Antibody recognition of a DUF6894 family protein

The target is a DUF6894 family protein from Sphingomonadales, possibly one domain of it: MPRYFFHLYDDIVLHDEEGIELPDIAAARDEAVRAAREMACQEVQNGKLSLHHRIEVEDEQNRPVLTLPFKAAFAVEDKSAG

The starting antibody Fv, with heavy (HC) and light (LC) chains each numbered sequentially: VH: QVQLVESGGGLVKPGGSLRLSCAASGFTLIENSMNWVRQAPGKGLEWVGRIRSKKYGGTTDHAAPVKGRFAISRDDSENTLYLQMNSLKTEDTAVYYCTTWLRQKTSWSIRWIQVWGQGTMVTVSS VL: DIQMTQSPSSLSASVGDRVTITCRAGQSIEYTVNWYQQKPGKAPKLLIYADSNLASGVPSRFSGSGSGTDFTLTISSLQREDFATYYCQQLDDDDSFGGGTKVEIK

The two are predicted to dock like this:
């Protein structure tokens, strides 16, 4: 199975040097969504959410195959007067 | 300065063989998957195949039209990629490119760079 | 085996026009797509990677979008230097290219 690397782009880049074996790019996209949601939850638990954070996915050929911003991983609703 | 340079193209008769080279400079090949892409005169781009780095087993994939006839190899000590072409057909006439991805990692970014050679012309004709 | 279906195969447009080129993947599985510009006698140049990311040094008038199996390259205001042939590429097992779109300036 191909290996994919999920780099978290924060104020710095947290490089994924280990990677995860996944069957295809569709599975890698699902994993990026899952990981973005997990990281967003951790940020909220620490009292902060930075929607400009993103995951950049690299394949085992060193190709950038997907960019997933946190804001694309979930919906944010704000029905205040604005 | 990073660069890929193909060589070894030329005129060959149908049924013949030819070996192309792709020399890398400014970076080392050992960590990279390498690709061959071809373009027949006046036609579109066609992926030919790849070879993975040794970290991923050095395995190869080939496009269906060339499978069994072409073989991709690498010599990491010479920083060179090869394409062995056997049982050549007139439809193999094309400019052949090698290409790869590089990345520049810092604490603040990853910069993705795609490198292409200039191409080498292979003509298969009677 | 299955190529990206790229359309149109050619088009003519004036400087300043908005140009749209499409690629459709032959499978329902979601793919990432790269876009390339190629001028005569030159190697292809990467414009867009991973569907929508602008490659280094590429003008902001180029953009990529898409979802599912349909992907689009847009040139918001065509310039004279944009006369070229454009290719999409799906990053699947075979990294298939589309058939190309030749953009001619009127």
């Amino acid at each position: 199975m191909p290996r994919y690397f999920f780099h978290l782009y924060d104020d710095i880049v947290l490089h994924d040097e280990e990677g995860i074996e996944l069957p295809d790019i569709a599975a890698a996209r699902d994993e990026a969504v899952r990981a973005a949601r997990e990281m967003a939850c951790q940020e909220v638990q620490n009292g902060k959410l930075s929607l400009h954070h993103r995951i950049e996915v690299e394949d085992e050929q060193n190709r950038p195959v997907l960019t997933l911003p946190f804001k694309a991983a979930f919906a944010v609703e704000d029905k205040s007067a604005g | 300065q990073v660069q890929l340079v193909e060589s070894g193209g030329g005129l060959v008769k149908p049924g013949g063989s030819l070996r192309l080279s792709c020399a890398a400079s400014g970076f080392t090949l050992i960590e990279n998957s390498m690709n061959w892409v071809r373009q027949a005169p006046g036609k579109g781009l066609e992926w030919v195949g790849r070879i993975r780095s040794k970290k991923y087993g050095g395995t190869t994939d080939h496009a269906a039209p060339v499978k069994g006839r072409f073989a991709i190899s690498r010599d990491d000590s010479e920083n060179t990629l090869y394409l062995q072409m056997n049982s050549l057909k007139t439809e193999d006439t094309a400019v052949y490119y090698c290409t790869t991805w590089l990345r520049q990692k810092t604490s603040w970014s990853i910069r993705w760079i795609q490198v292409w050679g200039q191409g080498t012309m292979v003509t298969v004709s009677s | 085996d299955i190529q990206m279906t790229q359309s149109p195969s050619s088009l003519s447009a004036s400087v300043g026009d908005r140009v749209t080129i499409t690629c459709r993947a032959g499978q329902s599985i979601e793919y990432t797509v790269n876009w390339y510009q190629q001028k005569p006698g030159k190697a292809p140049k990467l414009l867009i990677y991973a569907d929508s990311n602008l490659a280094s040094g590429v003008p902001s008038r180029f953009s990529g979008s898409g979802s599912g199996t349909d992907f689009t390259l847009t040139i918001s205001s065509l310039q004279r230097e944009d006369f070229a042939t454009y290719y999409c590429q799906q990053l699947d097992d075979d990294d298939s290219f589309g058939g190309g779109t030749k953009v001619e300036i009127k």

All structures and binding outcomes here are computed predictions, with no affinity measurements behind them.

The starting design is the first template. Step 1 makes two HC edits, W to Q at position 101 and K to Y at position 105. W101 lies against target R63 and P64, while K105 touches target H15 and forms a salt bridge with E17. Predicted affinity falls sharply, and no reliable pose emerges. Losing a broad ring, a charge pair or both could be responsible.

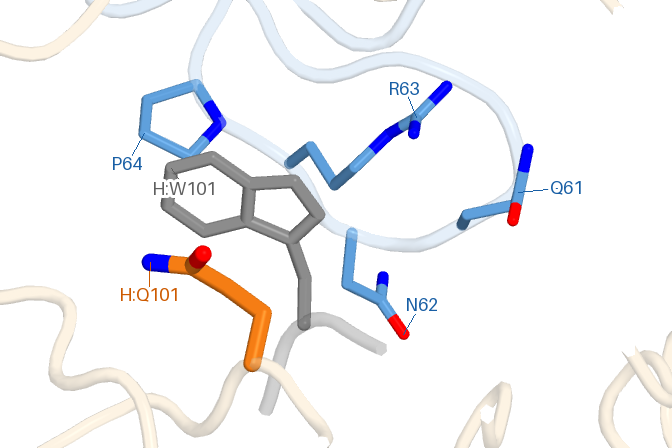
HC W to Q at position 101 beside target Q61 to P64, with the old side chain gray, the new one orange and target residues blue. Here and below, any dashes link polar atoms that lie close in one sampled model; the description keeps to bonds found in a majority of the models.

Step 2 changes HC I to S at position 110, where isoleucine rests against target H7, V13 and H15. Predicted binding is reduced, and the pose becomes uncertain. Serine is probably too small and polar to cover this patch.

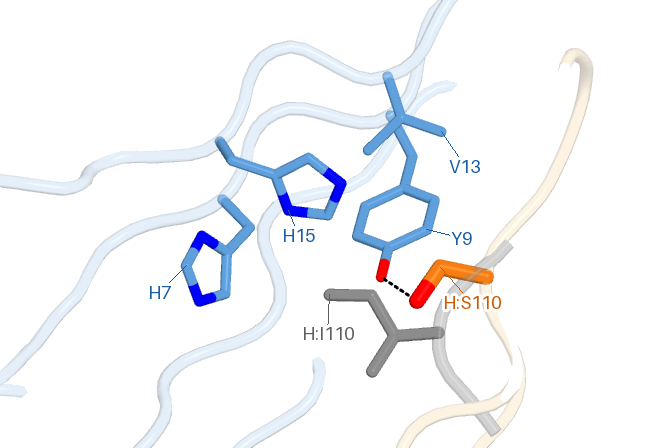
HC I to S at position 110, with target H7, Y9, V13 and H15.

Step 3 tries HC I to T at position 110, over the same patch, with LC D to E at position 51, which has no regular target contact. The pair comes out behind in the prediction, without a dependable pose. Threonine keeps isoleucine's branching but offers less nonpolar surface, a plausible cause, although the LC edit may contribute.

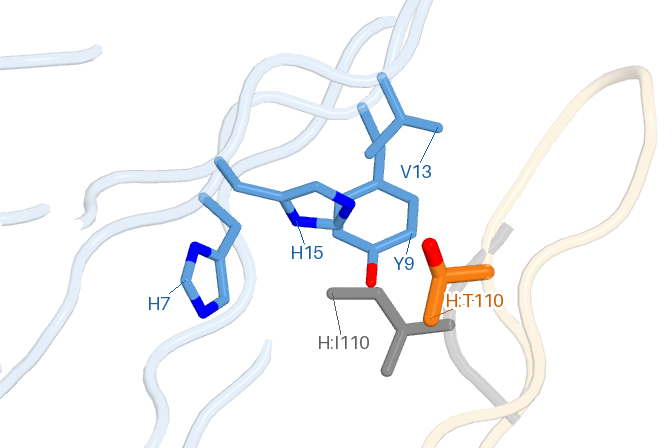
HC I to T at position 110, with target H7, Y9, V13 and H15.

Step 4 changes HC W to Y at position 108. The tryptophan only grazes target Y9, D11, I12 and V13. The modelled interface improves, and Y108 enters the template. Tyrosine settles against target I12, suggesting that the smaller ring fits this loop more closely.

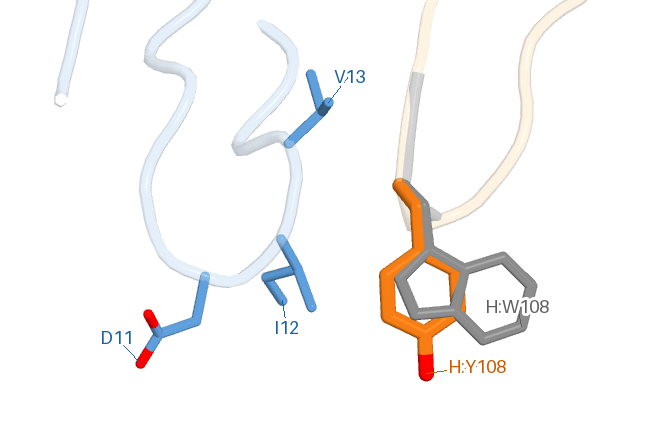
HC W to Y at position 108, with target D11, I12 and V13.

Step 5 changes LC L to I at position 91, where leucine touches target R63. The predicted effect is negative. Isoleucine still reaches R63, but the pose shifts, perhaps because branching nearer the backbone is awkward here.

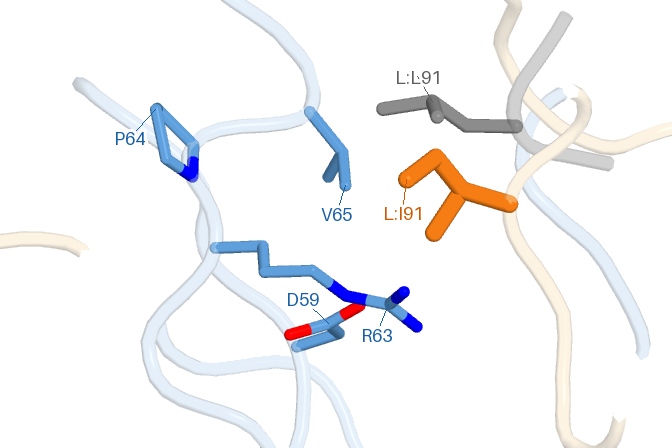
LC L to I at position 91, with target D59, R63, P64 and V65.

Step 6 combines HC S to A at position 107 with LC D to F at position 95. S107 hydrogen-bonds to target V13, backbone to backbone, and D95 forms a salt bridge with target R63. The design comes out far behind in the prediction, with no trustworthy pose. Alanine could keep a backbone bond, whereas phenylalanine cannot pair with a charge, so suspicion falls mainly on the LC edit.

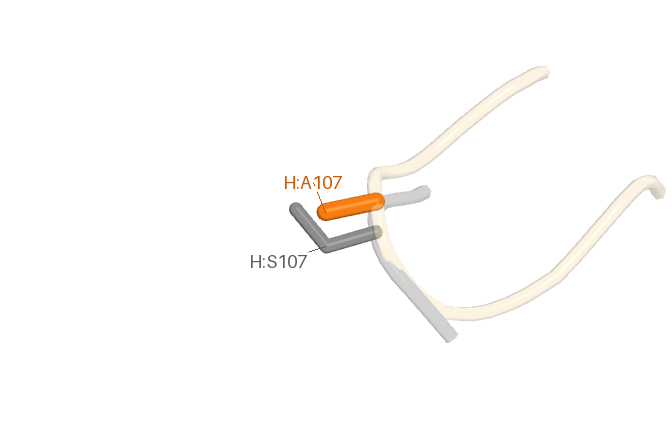
HC S to A at position 107, with no target residue near enough to draw.

Step 7 pairs HC R to Y at position 103 with LC Y to F at position 31. R103 lies along target E58 and N62, forming a salt bridge with E58, while Y31 brushes target I25 and R29. Predicted binding is greatly reduced, and the Fv cannot be placed with confidence. Removing the charge that complements E58 is the likelier cause, though it is not tested alone.

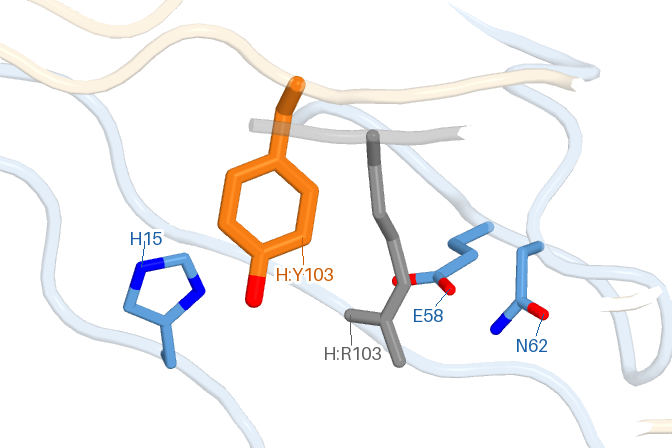
HC R to Y at position 103, with target H15, E58 and N62.

Step 8 makes two HC edits, S to E at position 109 and W to Y at position 112. S109 skims target Y9 and V13, and W112 touches target P64. Predicted affinity rises, and both edits join the template. E109 remains peripheral, but Y112 hydrogen-bonds to target E58 and contacts N62 and P64. HC R103 gains a hydrogen bond to target N62, while HC I110 loses contact with target Y9. A hydroxyl suited to the E58 carboxylate may explain the gain, though E109 could share in it.

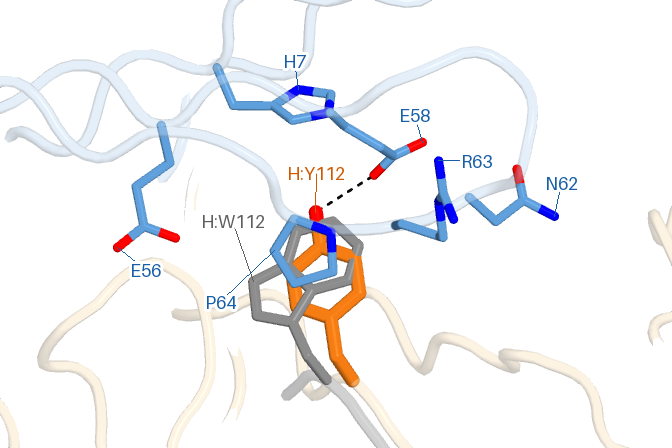
HC W to Y at position 112, with target H7, E56, E58 and N62 to P64.

Step 9 changes HC R to K at position 50 and HC E to G at position 109. R50 hydrogen-bonds to target Q61 despite the like charge of nearby R63, and E109 only skims target Y9 and V13. The modelled interface deteriorates badly. K50 scarcely reaches Q61, and HC T106 and S107 lose their backbone bonds to target H15 and V13. Lysine may not reproduce arginine's bonding geometry, and glycine may loosen the loop.

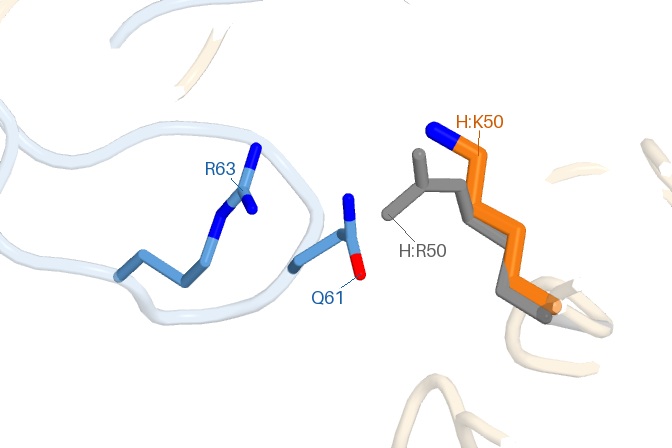
HC R to K at position 50, with target Q61 and R63.

Step 10 makes two LC edits, Y to V at position 31 and T to V at position 32. Y31 touches target I25, while T32 contacts target V65 and L66 and hydrogen-bonds to the V65 backbone. The predicted effect is positive, and the template takes both valines. V31 hardly meets I25, but V32 lies against both I25 and V65. LC A50 also contacts target V65, and HC E31 gains a backbone hydrogen bond to target N62. Nonpolar packing seems to outweigh the lost threonine bond, though neither edit can be credited alone.

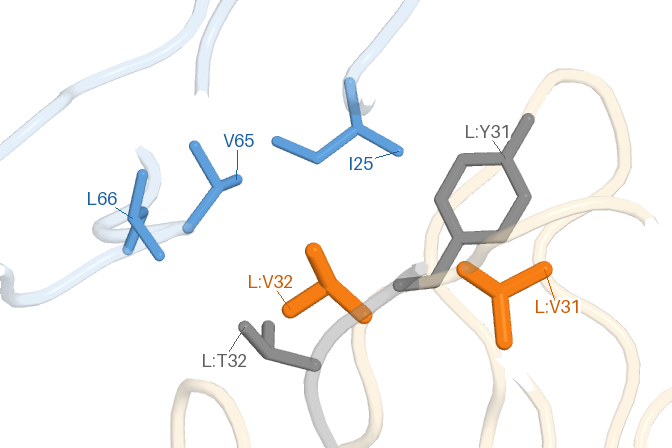
LC Y to V at position 31 and T to V at position 32, with target I25, V65 and L66.

Step 11 changes HC E to Q at position 31 and HC R to F at position 103. E31 has the backbone bond to target N62, and R103 the salt bridge to target E58. Predicted affinity falls. Q31 makes no consistent contact, and F103 keeps only N62. As in step 7, a neutral ring appears to be a poor substitute for arginine, though a second edit again clouds the cause.

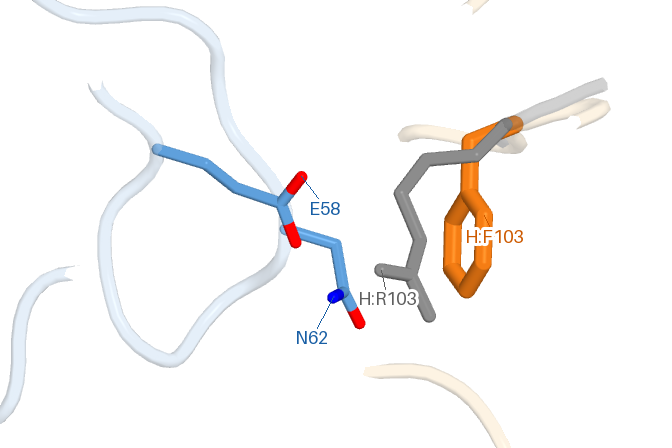
HC R to F at position 103, with target E58 and N62.

Step 12 changes HC R to P at position 111, which has no lasting target contact. Predicted binding is essentially unchanged, and the template keeps arginine. Proline meets target Y9 and E56, while HC R103 trades its packing against target E58 and N62 for contacts with H7 and H15. The gains and losses apparently cancel.

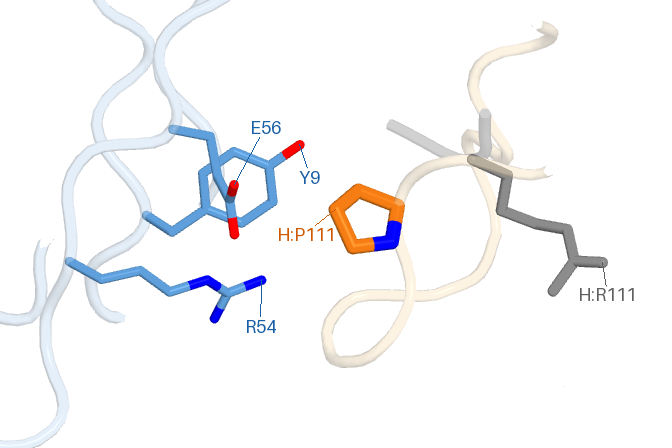
HC R to P at position 111, with target Y9, R54 and E56.

Step 13 changes HC I to F at position 110. Here isoleucine touches target H7 and H15 and makes a backbone hydrogen bond to Y9. The modelled interface deteriorates. The pose moves, leaving F110 against Y9 alone. Together with the serine and threonine results, this suggests a site suited to a medium-sized aliphatic group.

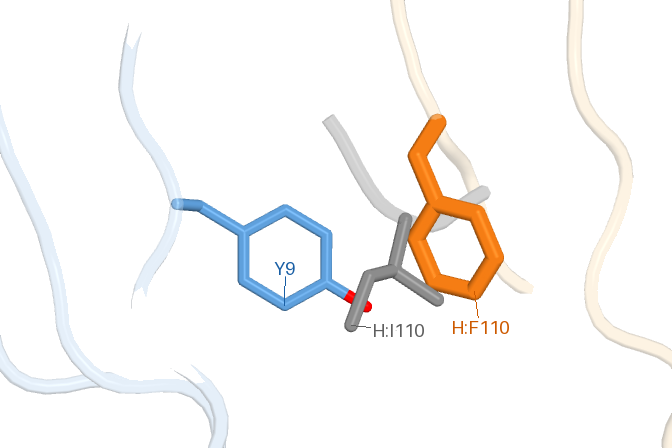
HC I to F at position 110 beside target Y9, with the old binder laid onto the new pose.

Step 14 combines HC R to W at position 50 with HC S to N at position 107, residues that hydrogen-bond to target Q61 and the V13 backbone, respectively. Predicted binding is reduced. N107 preserves the backbone bond, whereas W50 touches Q61 without bonding to it. HC N35 picks up a bond to Q61, but that may not make up for the loss of arginine.

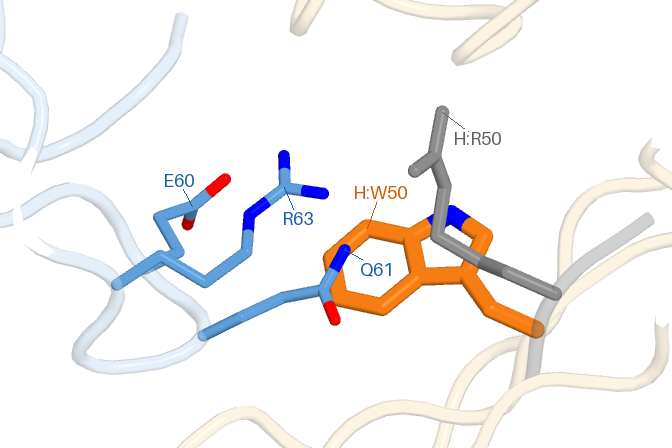
HC R to W at position 50, with target E60, Q61 and R63.

Step 15 pairs HC Y to F at position 108, against target I12, with LC A to M at position 50, against target V65. The predicted effect is strongly negative. F108 retains I12 and M50 spreads over target P64 to L66, but LC N53 loses its hydrogen bond to target T67, as does HC E31 to target N62. Methionine may crowd this strand, although the missing tyrosine hydroxyl could also matter.

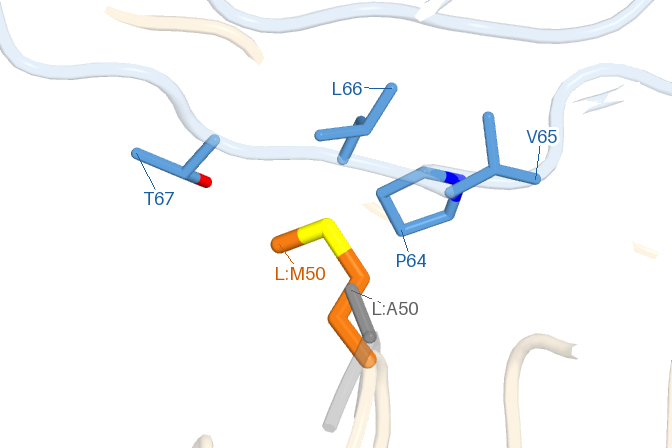
LC A to M at position 50, with target P64 to T67.

Step 16 changes HC Y to D at position 112, where tyrosine hydrogen-bonds to target E58 and touches N62 and P64. The edit comes out behind in the prediction. Aspartate keeps only the P64 contact and puts negative charge near E58, so repulsion and lost ring surface probably both count.

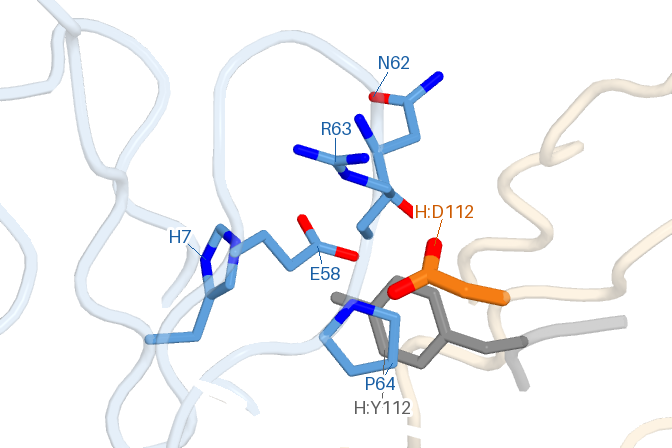
HC Y to D at position 112, with target H7, E58 and N62 to P64.

The best design is the template from step 10, carrying HC Y108, E109 and Y112 and LC V31 and V32. It has a confidently modelled interface and comes out far ahead of the start in the prediction: VH: QVQLVESGGGLVKPGGSLRLSCAASGFTLIENSMNWVRQAPGKGLEWVGRIRSKKYGGTTDHAAPVKGRFAISRDDSENTLYLQMNSLKTEDTAVYYCTTWLRQKTSYEIRYIQVWGQGTMVTVSS VL: DIQMTQSPSSLSASVGDRVTITCRAGQSIEVVVNWYQQKPGKAPKLLIYADSNLASGVPSRFSGSGSGTDFTLTISSLQREDFATYYCQQLDDDDSFGGGTKVEIK

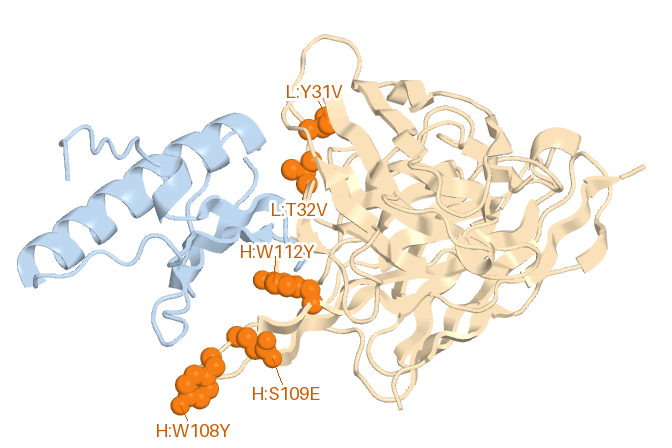
The final complex, with the target pale blue, the binder pale orange and side chains that differ from the start as orange spheres.

The predictions favor a binder whose third HC loop spans the target's strands and adjoining loops, with a medium-sized aliphatic residue at HC 110 against target H7 and H15, tyrosine at HC 108 against target I12, and tyrosine at HC 112 bonding to target E58. Leucine is preferred at LC 91, beside target R63.

On the less certain evidence of paired edits, they also favor HC W101 over target R63 and P64, HC R50 bonding to target Q61, and compact nonpolar residues at LC 32 and 50 beside target V65. The same evidence supports keeping the charge pairs of HC R103 with target E58, HC K105 with target E17, and LC D95 with target R63. The predictions disfavor small polar or bulky aromatic residues at HC 110, an acid facing target E58 and, more tentatively, neutral rings in place of salt bridges or added bulk at LC 50.